# A minibinder against a KTSC domain-containing protein from Burkholderiaceae

The binder covers a largely helical, polar surface on a KTSC domain-containing protein from Burkholderiaceae, rich in arginine and glutamine. It is a 79-residue minibinder that meets this surface with its second and third helices.

Target sequence: MQPYRNVAGNSGVTAFEILRDGIRVRFADGRTYLYTYRESGRTHVEQMKQRARAGRGLSSYISQTHVPYADKTDRRHD

Starting binder: MNMRELGLLLSEEEAKEVIQFFMNLIEILYDIKDLMEERAGDSPEGRRAIARIEAFIKAVMEEHTDFQEGLAEKRRRQQ

In silico complex, binder last:
């Protein structure tokens, strides 16, 4: 994953990974969510990719629009 | 009236309709862009058409963002 810039300094997102048909997002609590075209919709995934690359607005987009995820991974040793 | 102002104005029920319109439109535009890339991406005319649709997608996504921000502000005011 690559670091999320967090330009505003107030995001709970720490890292992301751009995939062909999705995006993986890691949050400060150590949880990682996978969003895909199939499960989340292409509009949401592309909106999220744009924000991830910009380092701004990703967490608020997810929370405001309630983007469904395809998978969630918890870190055991957080 | 811009999309942010519209998001501030509309009821939750009306906002759902506008959001669904944006979701459908952006998805269709991406489908068209994918087809253009497959069929015409190697020609100068194809590349120009792809650049135009990319610019339009960007503009529509910005309007969607503005609407969502207005809606979020409306919801905050109603708490």
């Amino acid at each position: 994953m690559q670091p999320y810039r967090n330009v505003a300094g107030n995001s709970g997102v720490t890292a992301f990974e751009i995939l062909r048909d999705g995006i993986r997002v890691r949050f400060a609590d150590g949880r990682t969510y996978l969003y895909t075209y199939r499960e989340s919709g292409r509009t949401h995934v592309e909106q999220m990719k744009q924000r991830a690359r910009a380092g701004r607005g990703l967490s608020s987009y997810i929370s405001q629009t309630h983007v469904p995820y395809a998978d969630k991974t918890d870190r055991r040793h957080d | 009236m811009n999309m942010r102002e519209l998001g501030l104005l509309l009821s939750e029920e009306e906002a759902k309709e506008v959001i669904q319109f944006f979701m459908n439109l952006i998805e269709i535009l991406y489908d068209i862009k994918d087809l253009m890339e497959e069929r015409a991406g190697d020609s100068p005319e194809g590349r120009r058409a792809i650049a135009r649709i990319e610019a339009f997608i960007k503009a529509v996504m910005e309007e969607h963002t503005d609407f969502q921000e207005g809606l979020a502000e409306k919801r905050r005011r109603q708490q």

All structures and binding changes here come from a computational model, and none is measured. Each mutant is built on and compared with the parent sequence, meaning the best design so far. Target residues are labelled as such, and all others belong to the binder.

## E27→M

E27, in helix 2, only grazes target T43. Once E27→M is made, the predicted interaction with the target is undermined. The mutant has no reliable pose and is dropped. So slight a contact does not explain the loss.

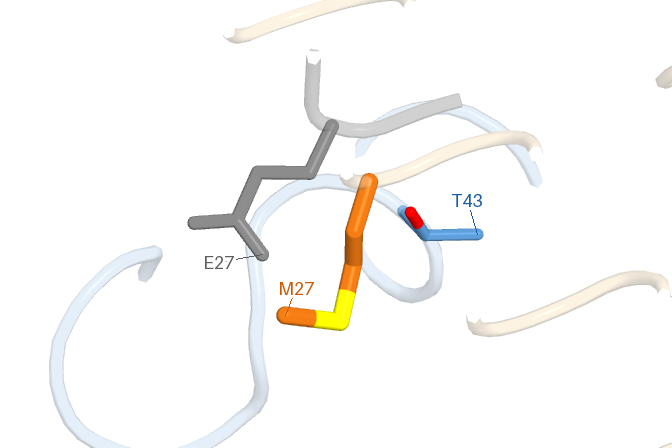
E27→M beside target T43, with the old side chain in gray, the new one in orange and target residues in blue. Dashes in these pictures mark polar contacts in a single prediction; the discussion ignores those that don't recur across predictions.

## Y30→L/H64→N

Y30, in helix 2, lies against target R42 and E46. H64, in helix 3, hydrogen-bonds to target Q47 and touches target Y61. Introducing Y30→L/H64→N greatly raises predicted affinity, and this mutant becomes the parent sequence.

L30 still touches target E46 and makes a backbone hydrogen bond with target R42, while N64 keeps the bond to target Q47. The pose shifts, bringing I26 against target Q47, M61 against target Q50, and D31 into a salt bridge with target R42. Smaller side chains may let the helices settle better, though neither swap can be credited alone.

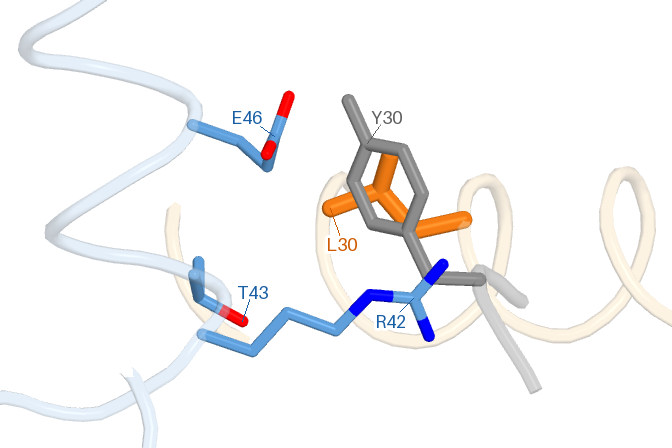
Y30→L with target R42, T43 and E46.

## D34→R/R76→K

D34, in helix 2, forms a salt bridge with target R42, and R76, in helix 3, brushes target N10. The prediction for D34→R/R76→K is a large impairment. R34 puts a positive charge beside target R42, and K76 has no lasting contact. Trading attraction for repulsion is the likelier cause, and the parent sequence stays.

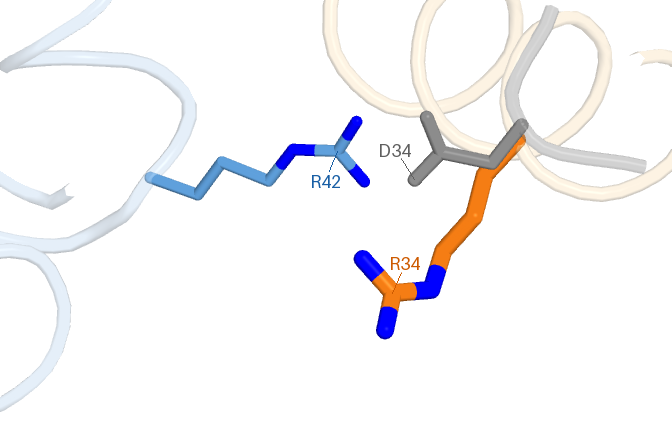
D34→R with target R42.

## E69→I/L71→A

In helix 3, E69 touches target G57 and hydrogen-bonds to target S60, while L71 rests against target Q64. Once E69→I/L71→A is made, the modelled interaction is severely weakened. I69 reaches target R56 and G57 but cannot hydrogen-bond through its side chain, and A71 hardly reaches target Q64. Q68 also loses its bond to target Q64. Either swap could loosen this end of the helix, and neither is kept.

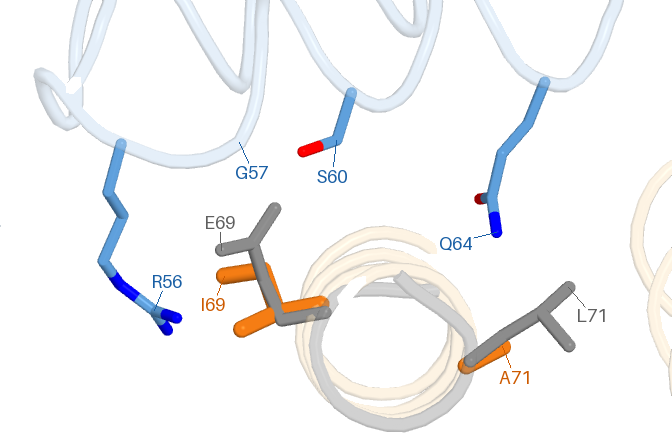
E69→I/L71→A with target R56, G57, S60 and Q64.

## L30→F

L30 touches target E46 and has a backbone hydrogen bond with target R42. Introducing L30→F sharply lowers predicted affinity, so leucine stays. F30 touches both residues but loses the bond, and the backbone bonds from Q68 and A72 to target Q64 also disappear. An aromatic ring here may be too bulky for both helices to seat well.

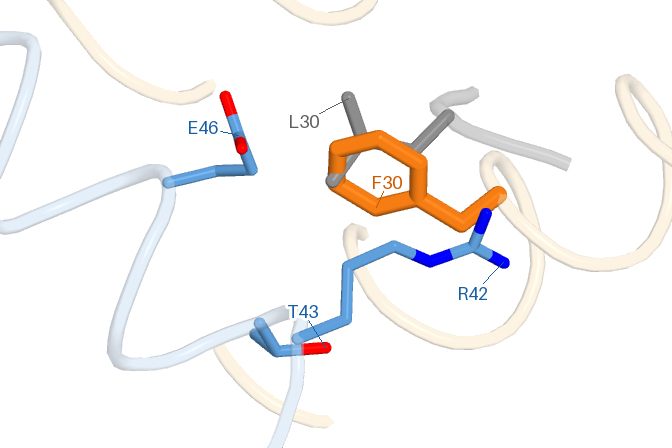
L30→F with target R42, T43 and E46.

## D31→P/R75→I

D31, in helix 2, forms a salt bridge with target R42. R75, in helix 3, lies against target Q64 and hydrogen-bonds to it. D31→P/R75→I is a predicted improvement and becomes the parent sequence.

P31 only skims target R42, and I75 has no stable contact. Elsewhere, M23 meets target Y61 and Q68 bonds to target R51, although K33 comes near the like-charged target R42. Proline usually strains a helix and both swaps give up polar contacts, so the gain is hard to explain. A small reseating of the binder is possible.

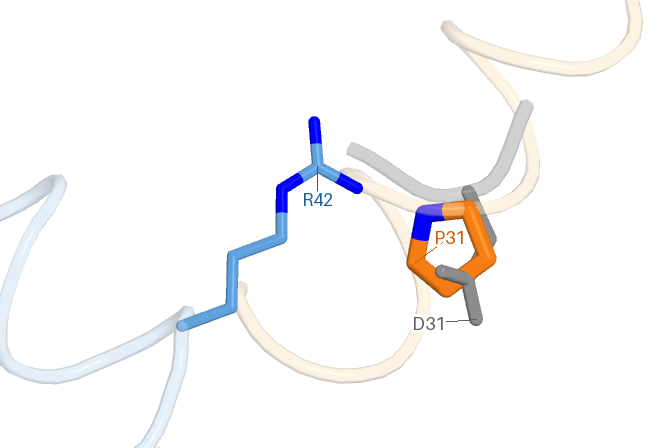
D31→P with target R42.

## E27→Q/M61→Q

E27 makes marginal contact with target T43, and M61, in helix 3, lies across target E46, Q47 and Q50. Once E27→Q/M61→Q is made, the predicted interaction is badly undermined. No dependable pose emerges, and the mutant is dropped. Glutamine may be too polar to replace the methionine, but losing E27 alone has already unsettled the pose, so either swap could be responsible.

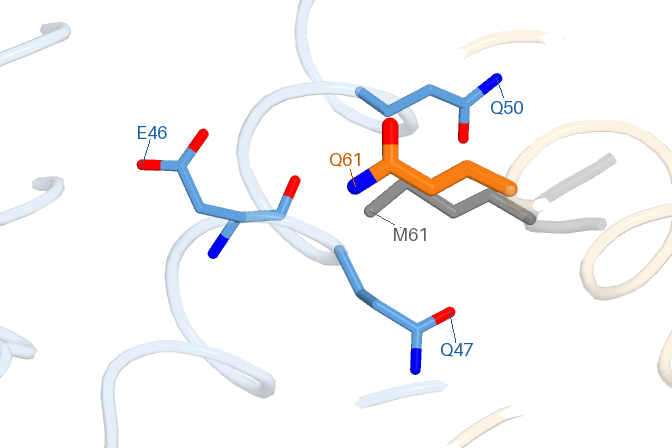
M61→Q with target E46, Q47 and Q50.

## T65→D

T65, in helix 3, hydrogen-bonds to target R51. Introducing T65→D greatly lowers predicted affinity, and threonine stays. D65 forms salt bridges with target R51 and R56, but Q68 loses its bonds to target R51 and Q64. The new charge pairs apparently fail to repay the disruption next door and the cost of stripping water from a carboxylate.

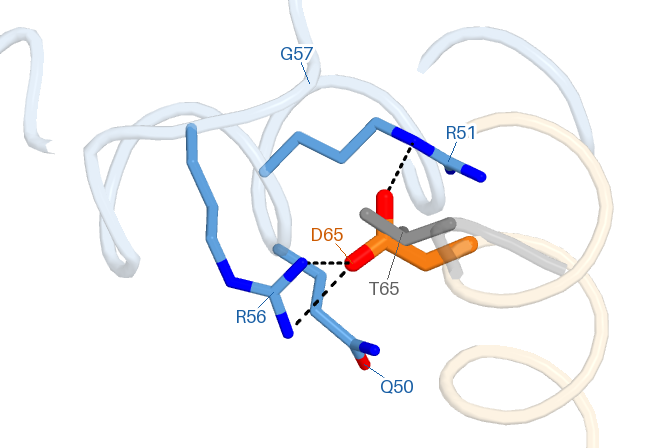
T65→D with target Q50, R51, R56 and G57.

## L30→F with P31 and I75 in place

In the current parent sequence, L30 sits against target R42 and E46. L30→F on this background is a predicted impairment and is not kept. F30 touches the same residues, and E27 gains contact with target T43. The contacts do not explain the decline, but it again suggests that leucine fits better than a ring.

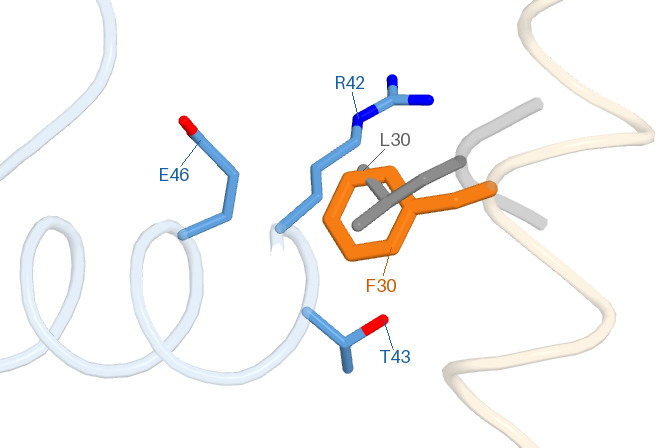
L30→F with target R42, T43 and E46.

## M23→Q/R76→V

M23, in helix 2, touches target T43, H44 and Y61, while R76 grazes target N10. Once M23→Q/R76→V is made, the computed interaction is weakened, and the parent sequence stands. Q23 hydrogen-bonds to target Q47 and Y61 but leaves target T43 and H44, and V76 has no regular contact. Nonpolar packing at position 23 may be worth more than these bonds, though V76 could contribute.

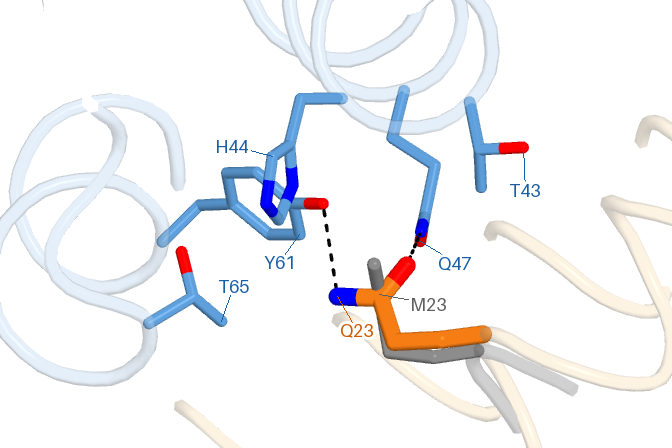
M23→Q with target T43, H44, Q47, Y61 and T65.

## N64→Q

N64 hydrogen-bonds to target Q47. Introducing N64→Q raises predicted affinity, making this the new parent sequence. Binder Q64 keeps the bond, and T65 gains contact with target R56. M23 leaves target T43 and H44, and L30 leaves target R42. The extra methylene may let the amide reach its partner with helix 3 better placed.

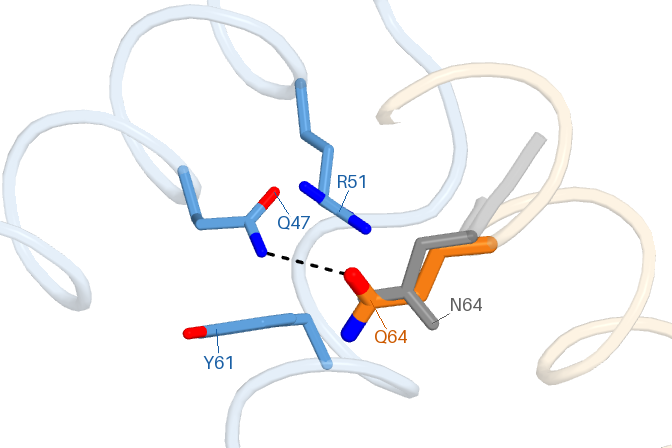
N64→Q with target Q47, R51 and Y61.

## T65→W/Q68→M

T65 bonds to target R51 and touches target R56. Q68, also in helix 3, lies against target Y61 and Q64, bonding to the latter through both side chain and backbone. The model rates T65→W/Q68→M a large impairment, so it is discarded.

W65 spreads over target Q50, R51, A54 and R56, and M68 keeps the packing and backbone bond. Both lose their side-chain hydrogen bonds, and the salt bridge from D66 to target R56 also goes. Added nonpolar surface seems a poor substitute on this polar patch.

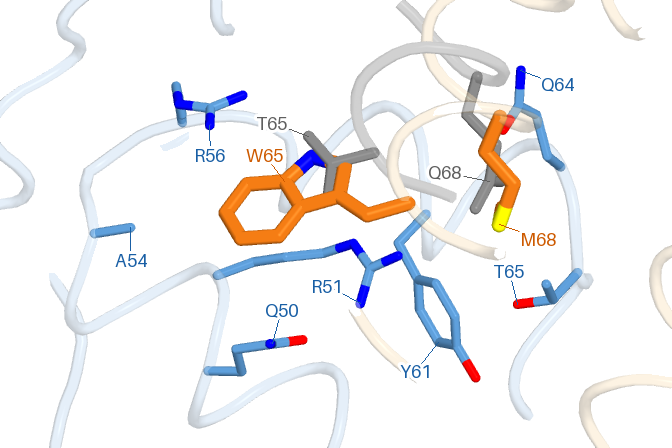
T65→W/Q68→M with target Q50, R51, A54, R56, Y61, Q64 and T65.

## I26→M/A72→F

I26, in helix 2, rests against target T43 and Q47. A72, in helix 3, lightly touches target S60 and Q64. Once I26→M/A72→F is made, the predicted interaction is weakened, and neither swap is kept. M26 retains only target Q47, and F72 reaches target N10. Binder Q64 loses its bond to target Q47, a plausible cause that cannot be assigned to either swap.

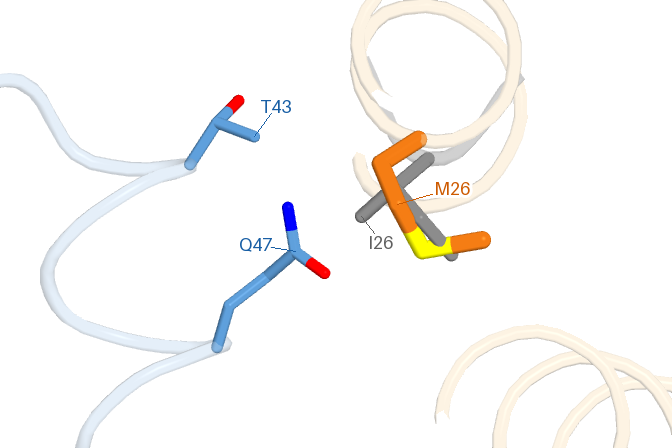
I26→M with target T43 and Q47.

## M61→H/Q68→H

M61 lies against target Q47 and Q50, while Q68 touches target Y61 and bonds to target Q64. Introducing M61→H/Q68→H steeply lowers predicted affinity, leaving the parent sequence in place. H61 adds hydrogen bonds to target Q47 and R51, and H68 preserves the glutamine's contacts. However, E27 loses its bond to target T43, and E69 its bond to target S60. The rigid rings may be nudging the helices out of position.

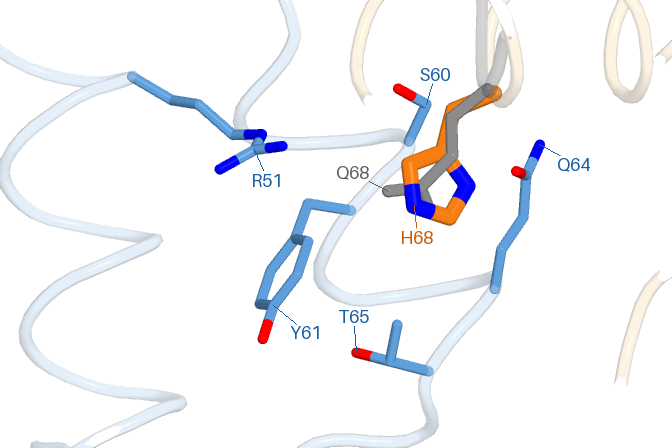
Q68→H with target R51, S60, Y61, Q64 and T65.

## A72→S

A72 sits just within reach of target S60 and Q64. A72→S is a predicted wash, and alanine stays. S72 hydrogen-bonds to both residues, but such bonds probably gain little over those the same groups make with water.

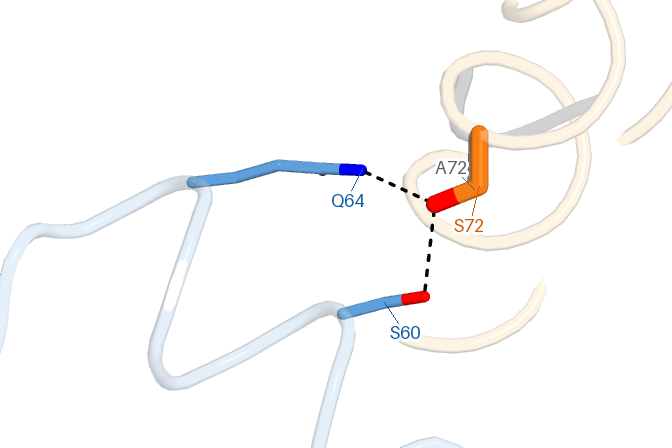
A72→S with target S60 and Q64.

## Q64→A/Q68→H

Binder Q64 hydrogen-bonds to target Q47, while Q68 touches target Y61 and bonds to target Q64. Once Q64→A/Q68→H is made, the modelled interaction is undermined, and the mutant is set aside. A64 hardly reaches target Q47 or R51, while H68 again preserves its position's contacts. The missing bond to target Q47 is a likely cause, although both mutants carrying H68 also lose the bond from E27 to target T43.

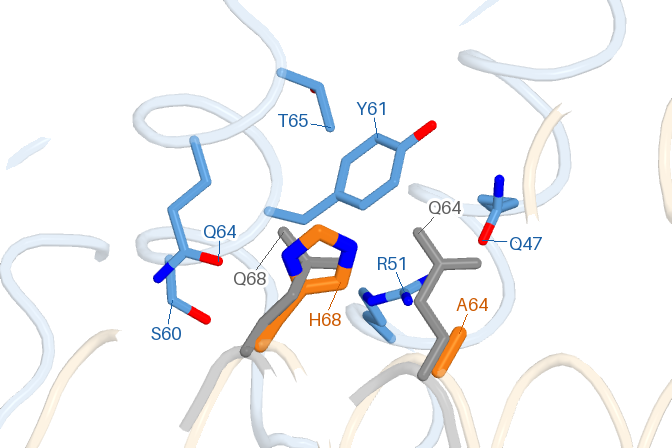
Q64→A/Q68→H with target Q47, R51, S60, Y61, Q64 and T65.

## A59→F

A59, in helix 3, makes no consistent contact with the target. Introducing A59→F leaves predicted affinity about the same, and the parent sequence is kept. F59 makes no lasting contact either, presumably because this position lies away from the interface.

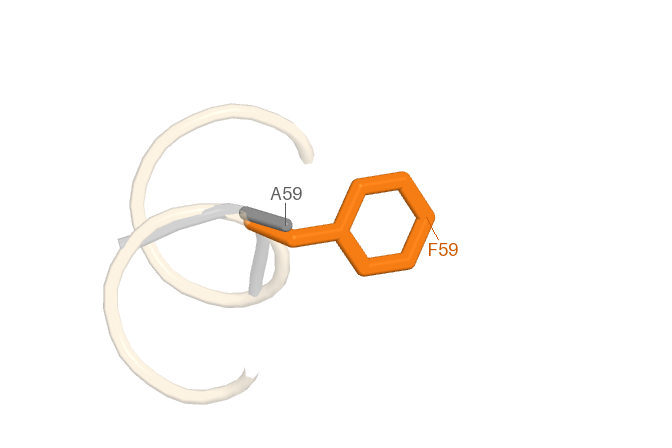
A59→F, with no target residue near enough to be drawn.

## The final design and what the target favors

The best design carries Y30→L/D31→P/H64→Q/R75→I. Its modelled interface is confident, and it is predicted to bind far better than the start.

Final binder: MNMRELGLLLSEEEAKEVIQFFMNLIEILLPIKDLMEERAGDSPEGRRAIARIEAFIKAVMEEQTDFQEGLAEKIRRQQ

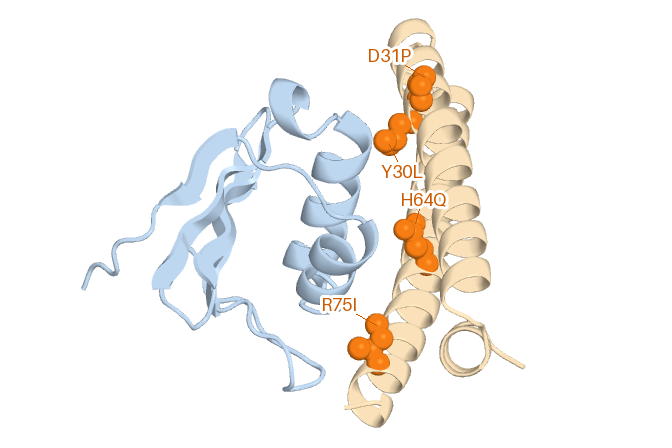
The final complex, with the target in pale blue, the binder in pale orange and side chains that differ from the start as orange spheres.

On helix 2, the predictions favor nonpolar, nonaromatic side chains: M23 against target Y61, I26 against target T43 and Q47, and L30 against target E46. They also favor keeping E27, which bonds to target T43, and an acid at position 34 opposite target R42.

On helix 3, they favor M61 against target Q47 and Q50, glutamine at position 64 bonding to target Q47, and a small, neutral T65 bonding to target R51. D66 pairs with target R56, E69 bonds to target S60, and Q68 and L71 hold target Q64. Many of these preferences rest on paired swaps, and D66 is never varied.

The predictions argue against an aromatic ring at position 30, aspartate at position 65 and, less certainly, arginine at position 34 or tryptophan at position 65. On this surface, new hydrogen bonds and salt bridges seem to offer little when they displace existing ones.